# Varying a minibinder against a BrnT family toxin

The surface our binder covers is a stretch of β-sheet flanked by helices, where hydrophobic side chains lie among several arginines. It belongs to our target, a BrnT family toxin from Archaeoglobales. The binder has 74 residues and meets this surface with its second helix.

Target sequence: MIEDTGGVNLKKYKLIWDEYNISHIAKHGLKVKEVEEAVNDKKRLIRKFKKRYMILGSAWGRIIVVILEKVKDGYYVVTARDATTSEKRLYKRR

Starting design: STLERLARIKRTVQRQQRRLRRIAEEIAKAGLSEERRDKLLMRVLDATFVLLSLLEDVEEAEHEEEEAQAAAAQ

Structure prediction before any mutation:
């Protein structure tokens, strides 16, 4: 079971950005602010696998998938992309 | 080794692809309840998560191999 705690907007989701991952998500037409918004979305769906997290969340109506990796100082943004139709269905029913 | 890691990743990718094909067959069946369909879609999301994570691992491993070969050529 993934976690959705009452502290969904806690600073423990401090995202780590570098030139590489900013450029990487830009290939999918995504910007830092959109990823930040989706990760902090109170209605987000979170899945955990090893030290990585998948977040399905909304950035101003745009539903996106974000992959994070837990690191010493926060969460490194591994990748992000627009949600598929089936992923949007899952988001909507939460 | 890098090659052994890539081989293990490839096997995991193939397993997830087979799992996704089976789930797609179940979703295509008539008469699915909304509850069953949602459970199958959650399994698709989980498999997608593993595959996306493995894709990034493969790109990292290929980059490391390229750097090692470039260094050896100097």
């Amino acid at each position: 079971m993934i976690e959705d705690t009452g502290g969904v907007n806690l600073k423990k989701y401090k995202l780590i950005w570098d030139e590489y991952n900013i450029s990487h998500i830009a290939k999918h037409g995504l910007k830092v602010k959109e990823v930040e918004e989706a990760v902090n979305d109170k209605k987000r769906l979170i899945r955990k696998f090893k030290k990585r997290y998948m977040i399905l969340g909304s950035a101003w109506g745009r539903i996106i998938v974000v992959i994070l990796e837990k690191v010493k100082d926060g969460y490194y943004v591994v990748t992000a992309r627009d949600a598929t139709t089936s992923e949007k269905r899952l988001y909507k029913r939460r | 080794s890098t090659l052994e890691r890539l081989a293990r990743i490839k096997r995991t990718v193939q397993r997830q692809q087979r799992r996704l094909r089976r789930i797609a067959e179940e979703i295509a069946k008539a008469g699915l309840s909304e509850e069953r369909r949602d459970k199958l879609l959650m399994r698709v999301l989980d498999a997608t998560f593993v595959l996306l994570s493995l894709l990034e691992d493969v790109e990292e491993a290929e980059h490391e191999e390229e750097e090692a070969q470039a260094a050896a050529a100097q």

Every structure and outcome we discuss is computed, and none has been confirmed by experiment. Each variant is built on the working design, meaning the best one so far.

## 1. F49Y

We begin with F49Y. Binder F49 nestles among target strand residues R47, K48, F49, R52, Y53, M54 and I67. Carrying this mutation, the modelled complex appears far less stable than the starting design.

The binder can no longer be placed reliably. Tyrosine adds just a hydroxyl, so the pocket may be intolerant of a buried polar group.

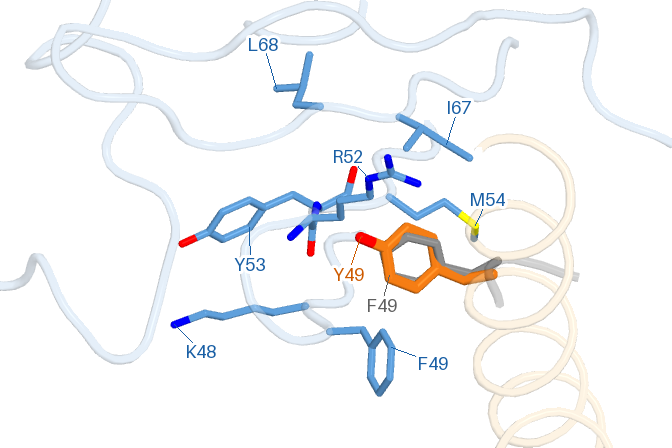
Binder F49Y, with the old side chain gray, the new one orange, and target residues including F49, Y53, M54 and I67 blue. Dashes in these pictures mark polar contacts in a single prediction; a bond that most other predictions lack is treated as absent in the text.

## 2. M42W and F49E

Now we look at F49E, in the same pocket, together with M42W. Binder M42 touches target L45, R47 and L90. The predicted call is greatly reduced binding.

No trustworthy arrangement emerges. Burying glutamate's charge is a plausible cause, though this variant cannot separate the two mutations.

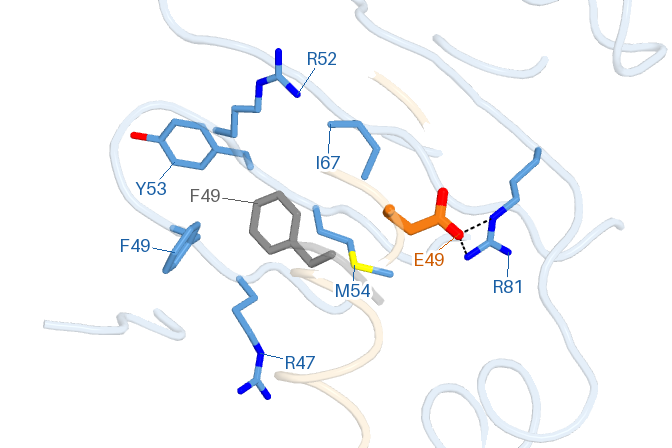
Binder F49E among target residues including R47, F49, M54 and I67.

## 3. S53W

Binder S53 hydrogen-bonds to target R52, including through the backbone. If we make S53W, binding is expected to be far poorer.

The binder's placement becomes uncertain. Perhaps a small polar side chain fits beside R52 in a way that tryptophan cannot.

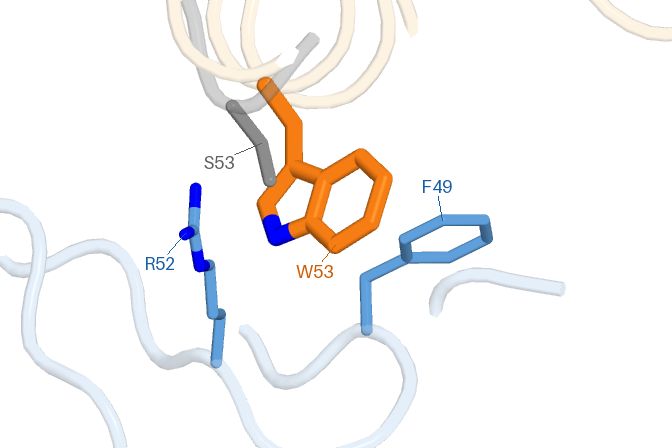
Binder S53W beside target F49 and R52.

## 4. E60R

E60R reverses the charge of a binder residue with no consistent target contact. Benchmarked against the working design, this variant ranks far higher for predicted binding.

The arginine lies against target Y20 and hydrogen-bonds to Y76. Nearby, binder H63 gains contact with Y20 and binder E56 bonds to target T79, while binder S53 trades one hydrogen bond for packing. The long side chain probably extends the interface. We carry E60R forward.

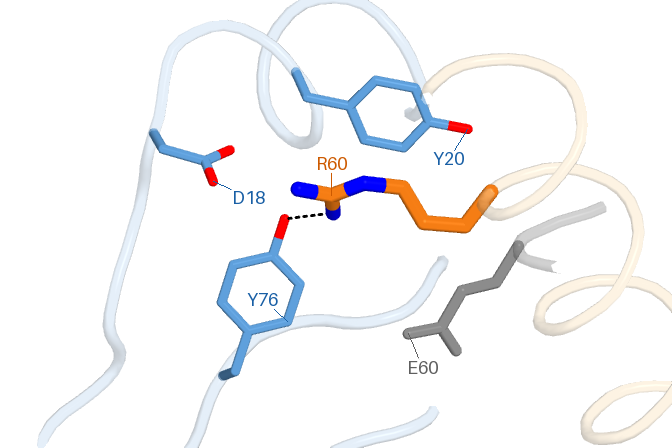
Binder E60R with target D18, Y20 and Y76.

## 5. E34I and H63N

Binder E34 grazes target R89 and R93, while binder H63 rests on target Y20. With E34I and H63N, the computed verdict on binding is much worsened.

Isoleucine only brushes R93, and asparagine has no lasting partner. Binder R60 also leaves Y20, and binder D38 loses a salt bridge to R89. Uncovering Y20 may be costly, but we cannot blame either mutation alone.

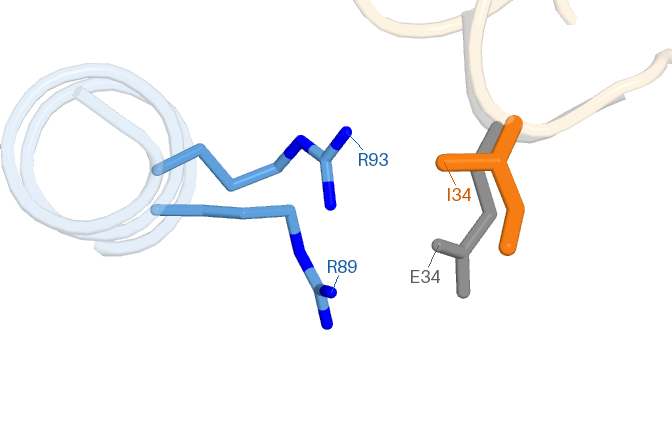
Binder E34I near target R89 and R93.

## 6. V50F

V50F enlarges a binder valine that touches the target's F49. The predicted call: far worse.

The new ring finds no stable contact, and binder D38 loses its bridge to target R89. The compact valine seems to fit a space that phenylalanine cannot use.

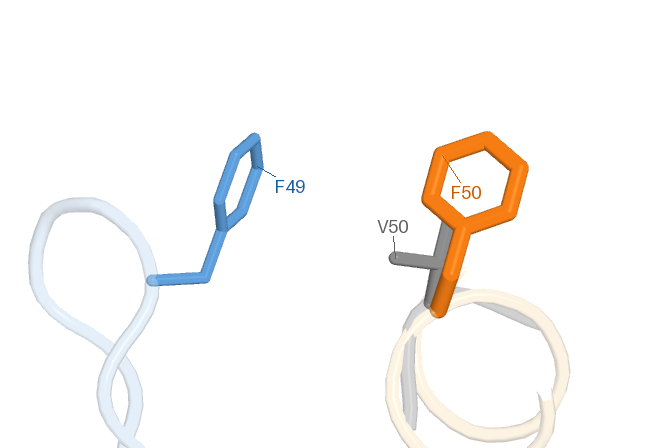
Binder V50F beside target F49.

## 7. R37Q and S53I

Binder R37 leans on target R89 despite their shared positive charge, and binder S53 sits against target R52. Carrying R37Q and S53I, the modelled complex appears far less stable than the working design.

The structure is too uncertain for us to read contacts. Branched isoleucine may fit poorly beside R52, but its effect is not isolated.

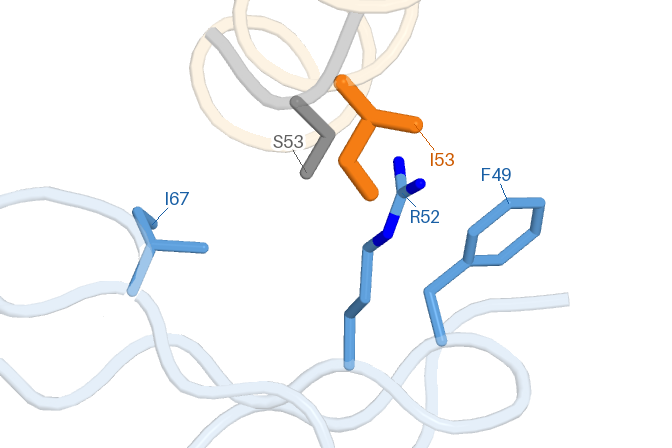
Binder S53I with target F49, R52 and I67.

## 8. L45I

Next we look at L45I, where the binder's leucine touches target M54, E87 and L90. The prediction is sharply reduced binding.

Isoleucine keeps the same partners, so the contacts do not explain this. Branching closer to the backbone may impair the fit or the helix.

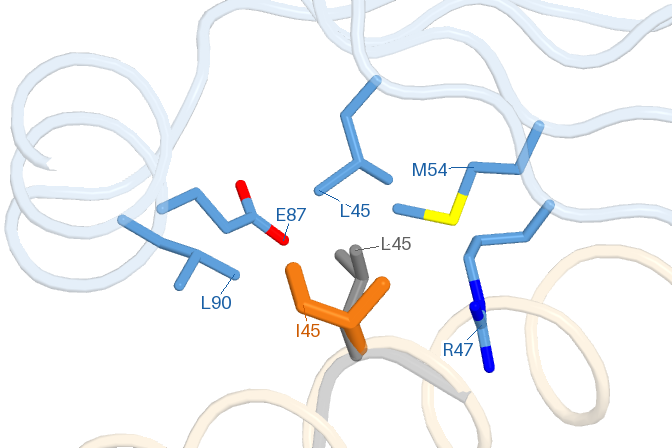
Binder L45I among target L45, R47, M54, E87 and L90.

## 9. S53T

Binder S53 has both close packing and a backbone hydrogen bond with target R52. If we make S53T, binding is expected to be much poorer.

Both interactions survive, leaving no visible explanation. Threonine adds only a methyl group, which suggests sensitivity to branching near the backbone here too.

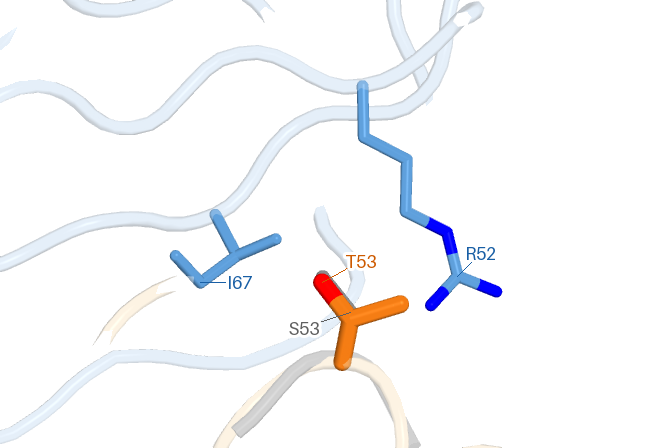
Binder S53T near target R52 and I67.

## 10. D38S and F49W

Binder D38 forms salt bridges with target R89 and R93, and binder F49 fills the pocket on the sheet. With D38S and F49W, the computed verdict on binding is greatly worsened.

Serine loses the bridges. Tryptophan touches target R47, M54 and L56 and hydrogen-bonds to E87, abandoning much of the original pocket. Either change could account for the drop.

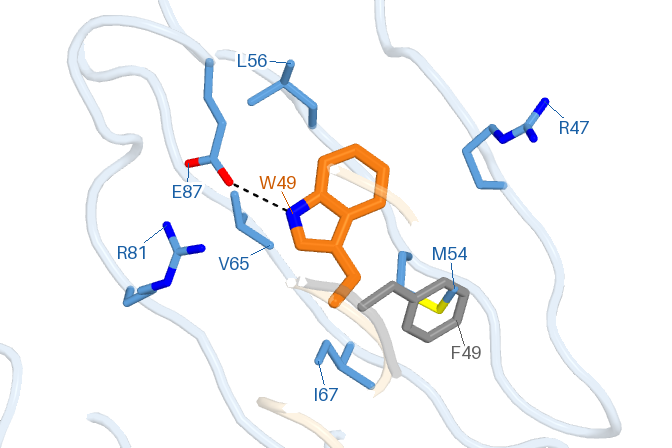
Binder F49W among target residues including R47, M54, L56 and E87.

## 11. R37P

R37P replaces the binder arginine lying against target R89. Benchmarked against the working design, it ranks about equally for predicted binding.

Proline scarcely reaches R89, while binder R21 and L52 gain contacts with target T84 and T79, respectively. Relief of charge repulsion may offset lost packing and proline's strain on a helix. The working design stays unchanged.

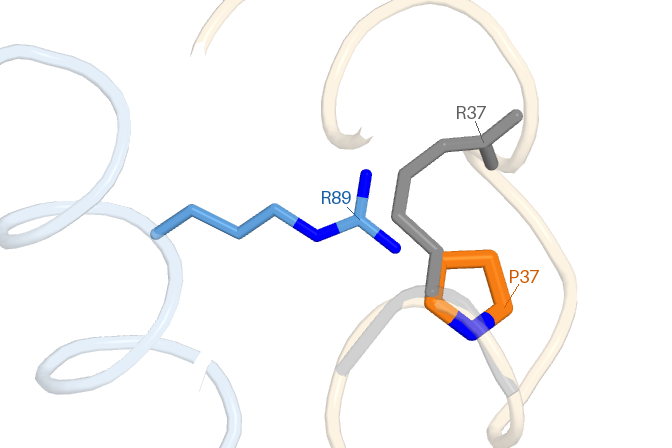
Binder R37P beside target R89.

## 12. D46S

D46S removes the binder carboxylate that pairs with target R47. The predicted call: much worse.

Serine still hydrogen-bonds to R47, but a neutral hydroxyl is apparently a poor substitute for a salt bridge.

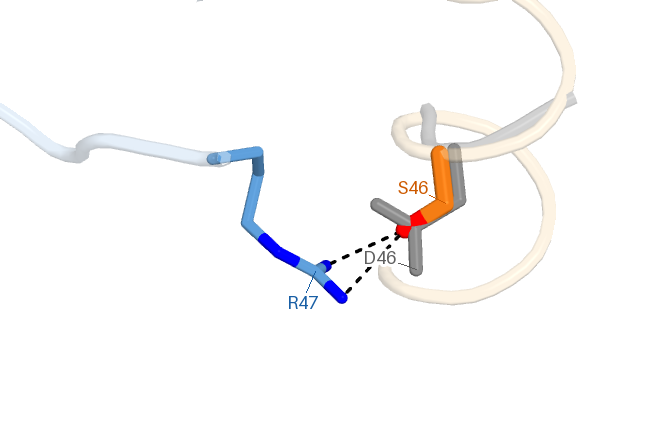
Binder D46S beside target R47.

## 13. R37Q and S53Y

Here R37Q and S53Y alter the binder residues facing target R89 and R52, respectively. Carrying both, the modelled complex appears less stable than the working design.

Glutamine still touches R89. Tyrosine keeps the backbone bond to R52 and reaches target F49, but binder R60 loses its bond to target Y76, which may outweigh that gain. The drop is milder than with R37Q and S53I, so size alone seems not to govern position 53.

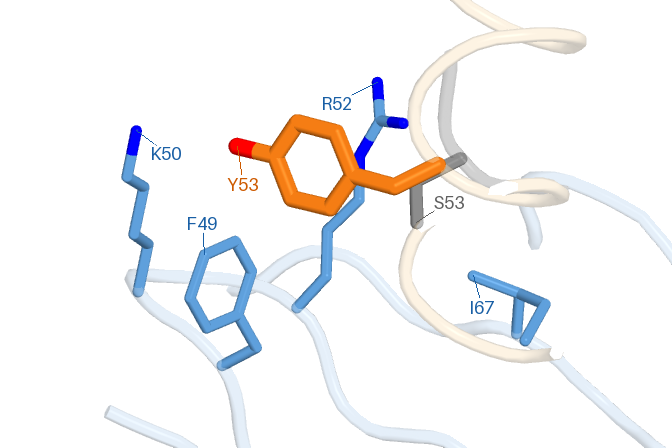
Binder S53Y with target F49, K50, R52 and I67.

## 14. L52D

We now look at L52D, which puts a charge where the binder's leucine touches target I67. The predicted call is enhanced binding.

Aspartate keeps that contact and forms a salt bridge with target R81. This pairing probably outweighs the contacts that binder D38 and L41 lose around target R89 and R93. L52D joins the working design.

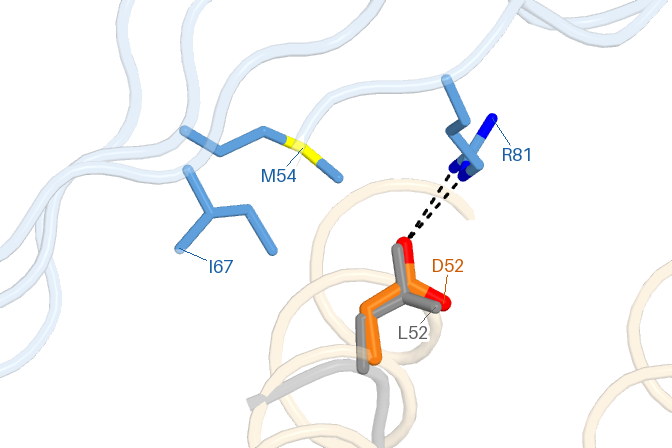
Binder L52D with target M54, I67 and R81.

## 15. E34D and R37I

In the working design, binder E34 now pairs with target R93, while binder R37 sits near the positive charges of both R89 and R93. With E34D and R37I, the computed verdict on binding is improved.

Aspartate bridges both arginines and adds a backbone hydrogen bond with R89. Isoleucine rests against R89, and binder D38 regains its bridge there. Better charge matching is the likely reason, though the credit belongs to the pair. We keep both.

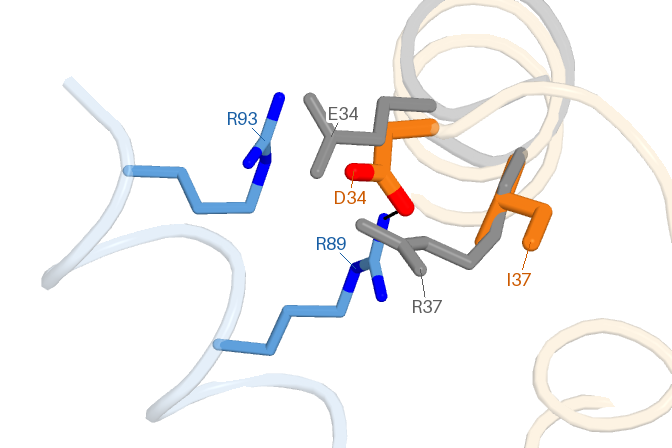
Binder E34D and R37I facing target R89 and R93.

## 16. M42W

Binder M42 currently touches target L45 and R47. If we make M42W alone, binding is expected to be comparable.

Tryptophan keeps those neighbors and adds target L90, so there seems to be room without reward. This also points toward F49E as the main problem in variant 2, although the background differs. We retain methionine.

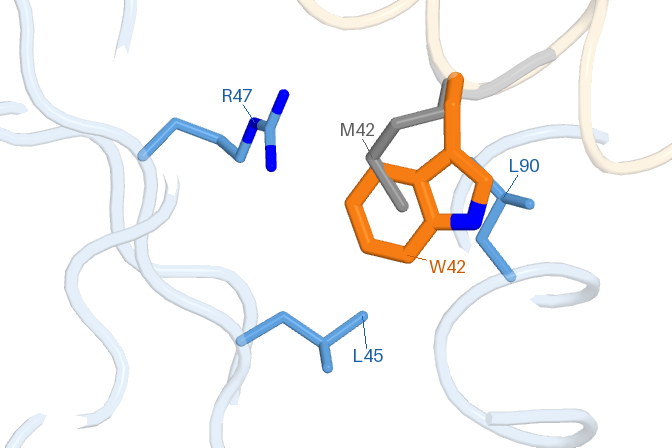
Binder M42W among target L45, R47 and L90.

## 17. D57Y

D57Y replaces a binder aspartate that forms a salt bridge with target R52. Benchmarked against the working design, it ranks lower for predicted binding.

Tyrosine touches and hydrogen-bonds to R52, and binder E56 takes over the salt bridge. However, E56 loses its bond to target H24, and binder S53 loses its packing and backbone bond with R52. The aspartate probably helps organize this network.

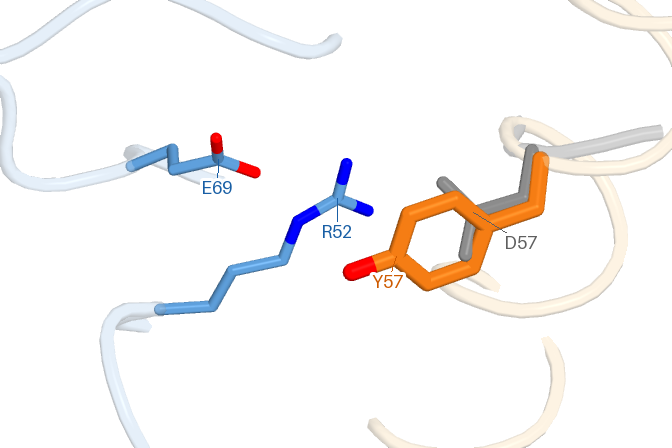
Binder D57Y with target R52 and E69.

## What this target wants from a binder

The best design carries E34D, R37I, L52D and E60R. Its interface is confidently modelled, and its predicted binding ranks far above the start.

Final design: STLERLARIKRTVQRQQRRLRRIAEEIAKAGLSDERIDKLLMRVLDATFVLDSLLEDVERAEHEEEEAQAAAAQ

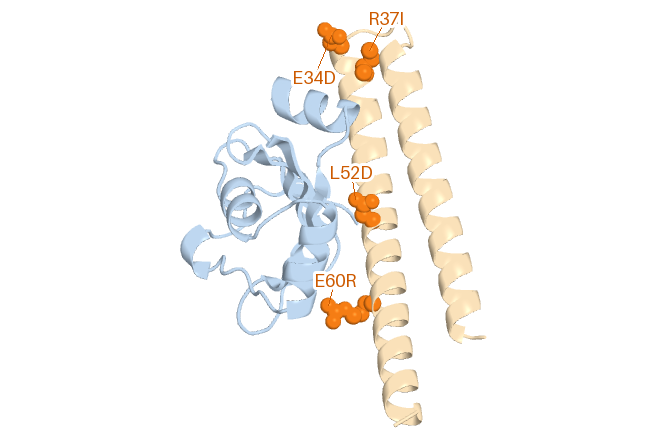
The whole final complex, with the target pale blue, the binder pale orange, and the side chains changed by E34D, R37I, L52D and E60R as orange spheres.

The predictions favor a closely fitted hydrophobic center on the binder's second helix, made of L45, F49 and V50, with a small serine at 53. Position 42 accepts methionine or tryptophan.

Around that center, they favor binder acids facing the target's arginines: D34 and D38 toward R89 and R93, D46 toward R47, D52 toward R81, and D57 toward R52. They also favor an uncharged isoleucine at 37 alongside D34, and an arginine at 60 that reaches target Y20 and Y76, with binder H63 beside it.

They disfavor polar groups at binder position 49, a bulky ring at 50, branching near the backbone at 45 or 53, and trading the salt bridges at 46 or 57 for neutral hydrogen bonds.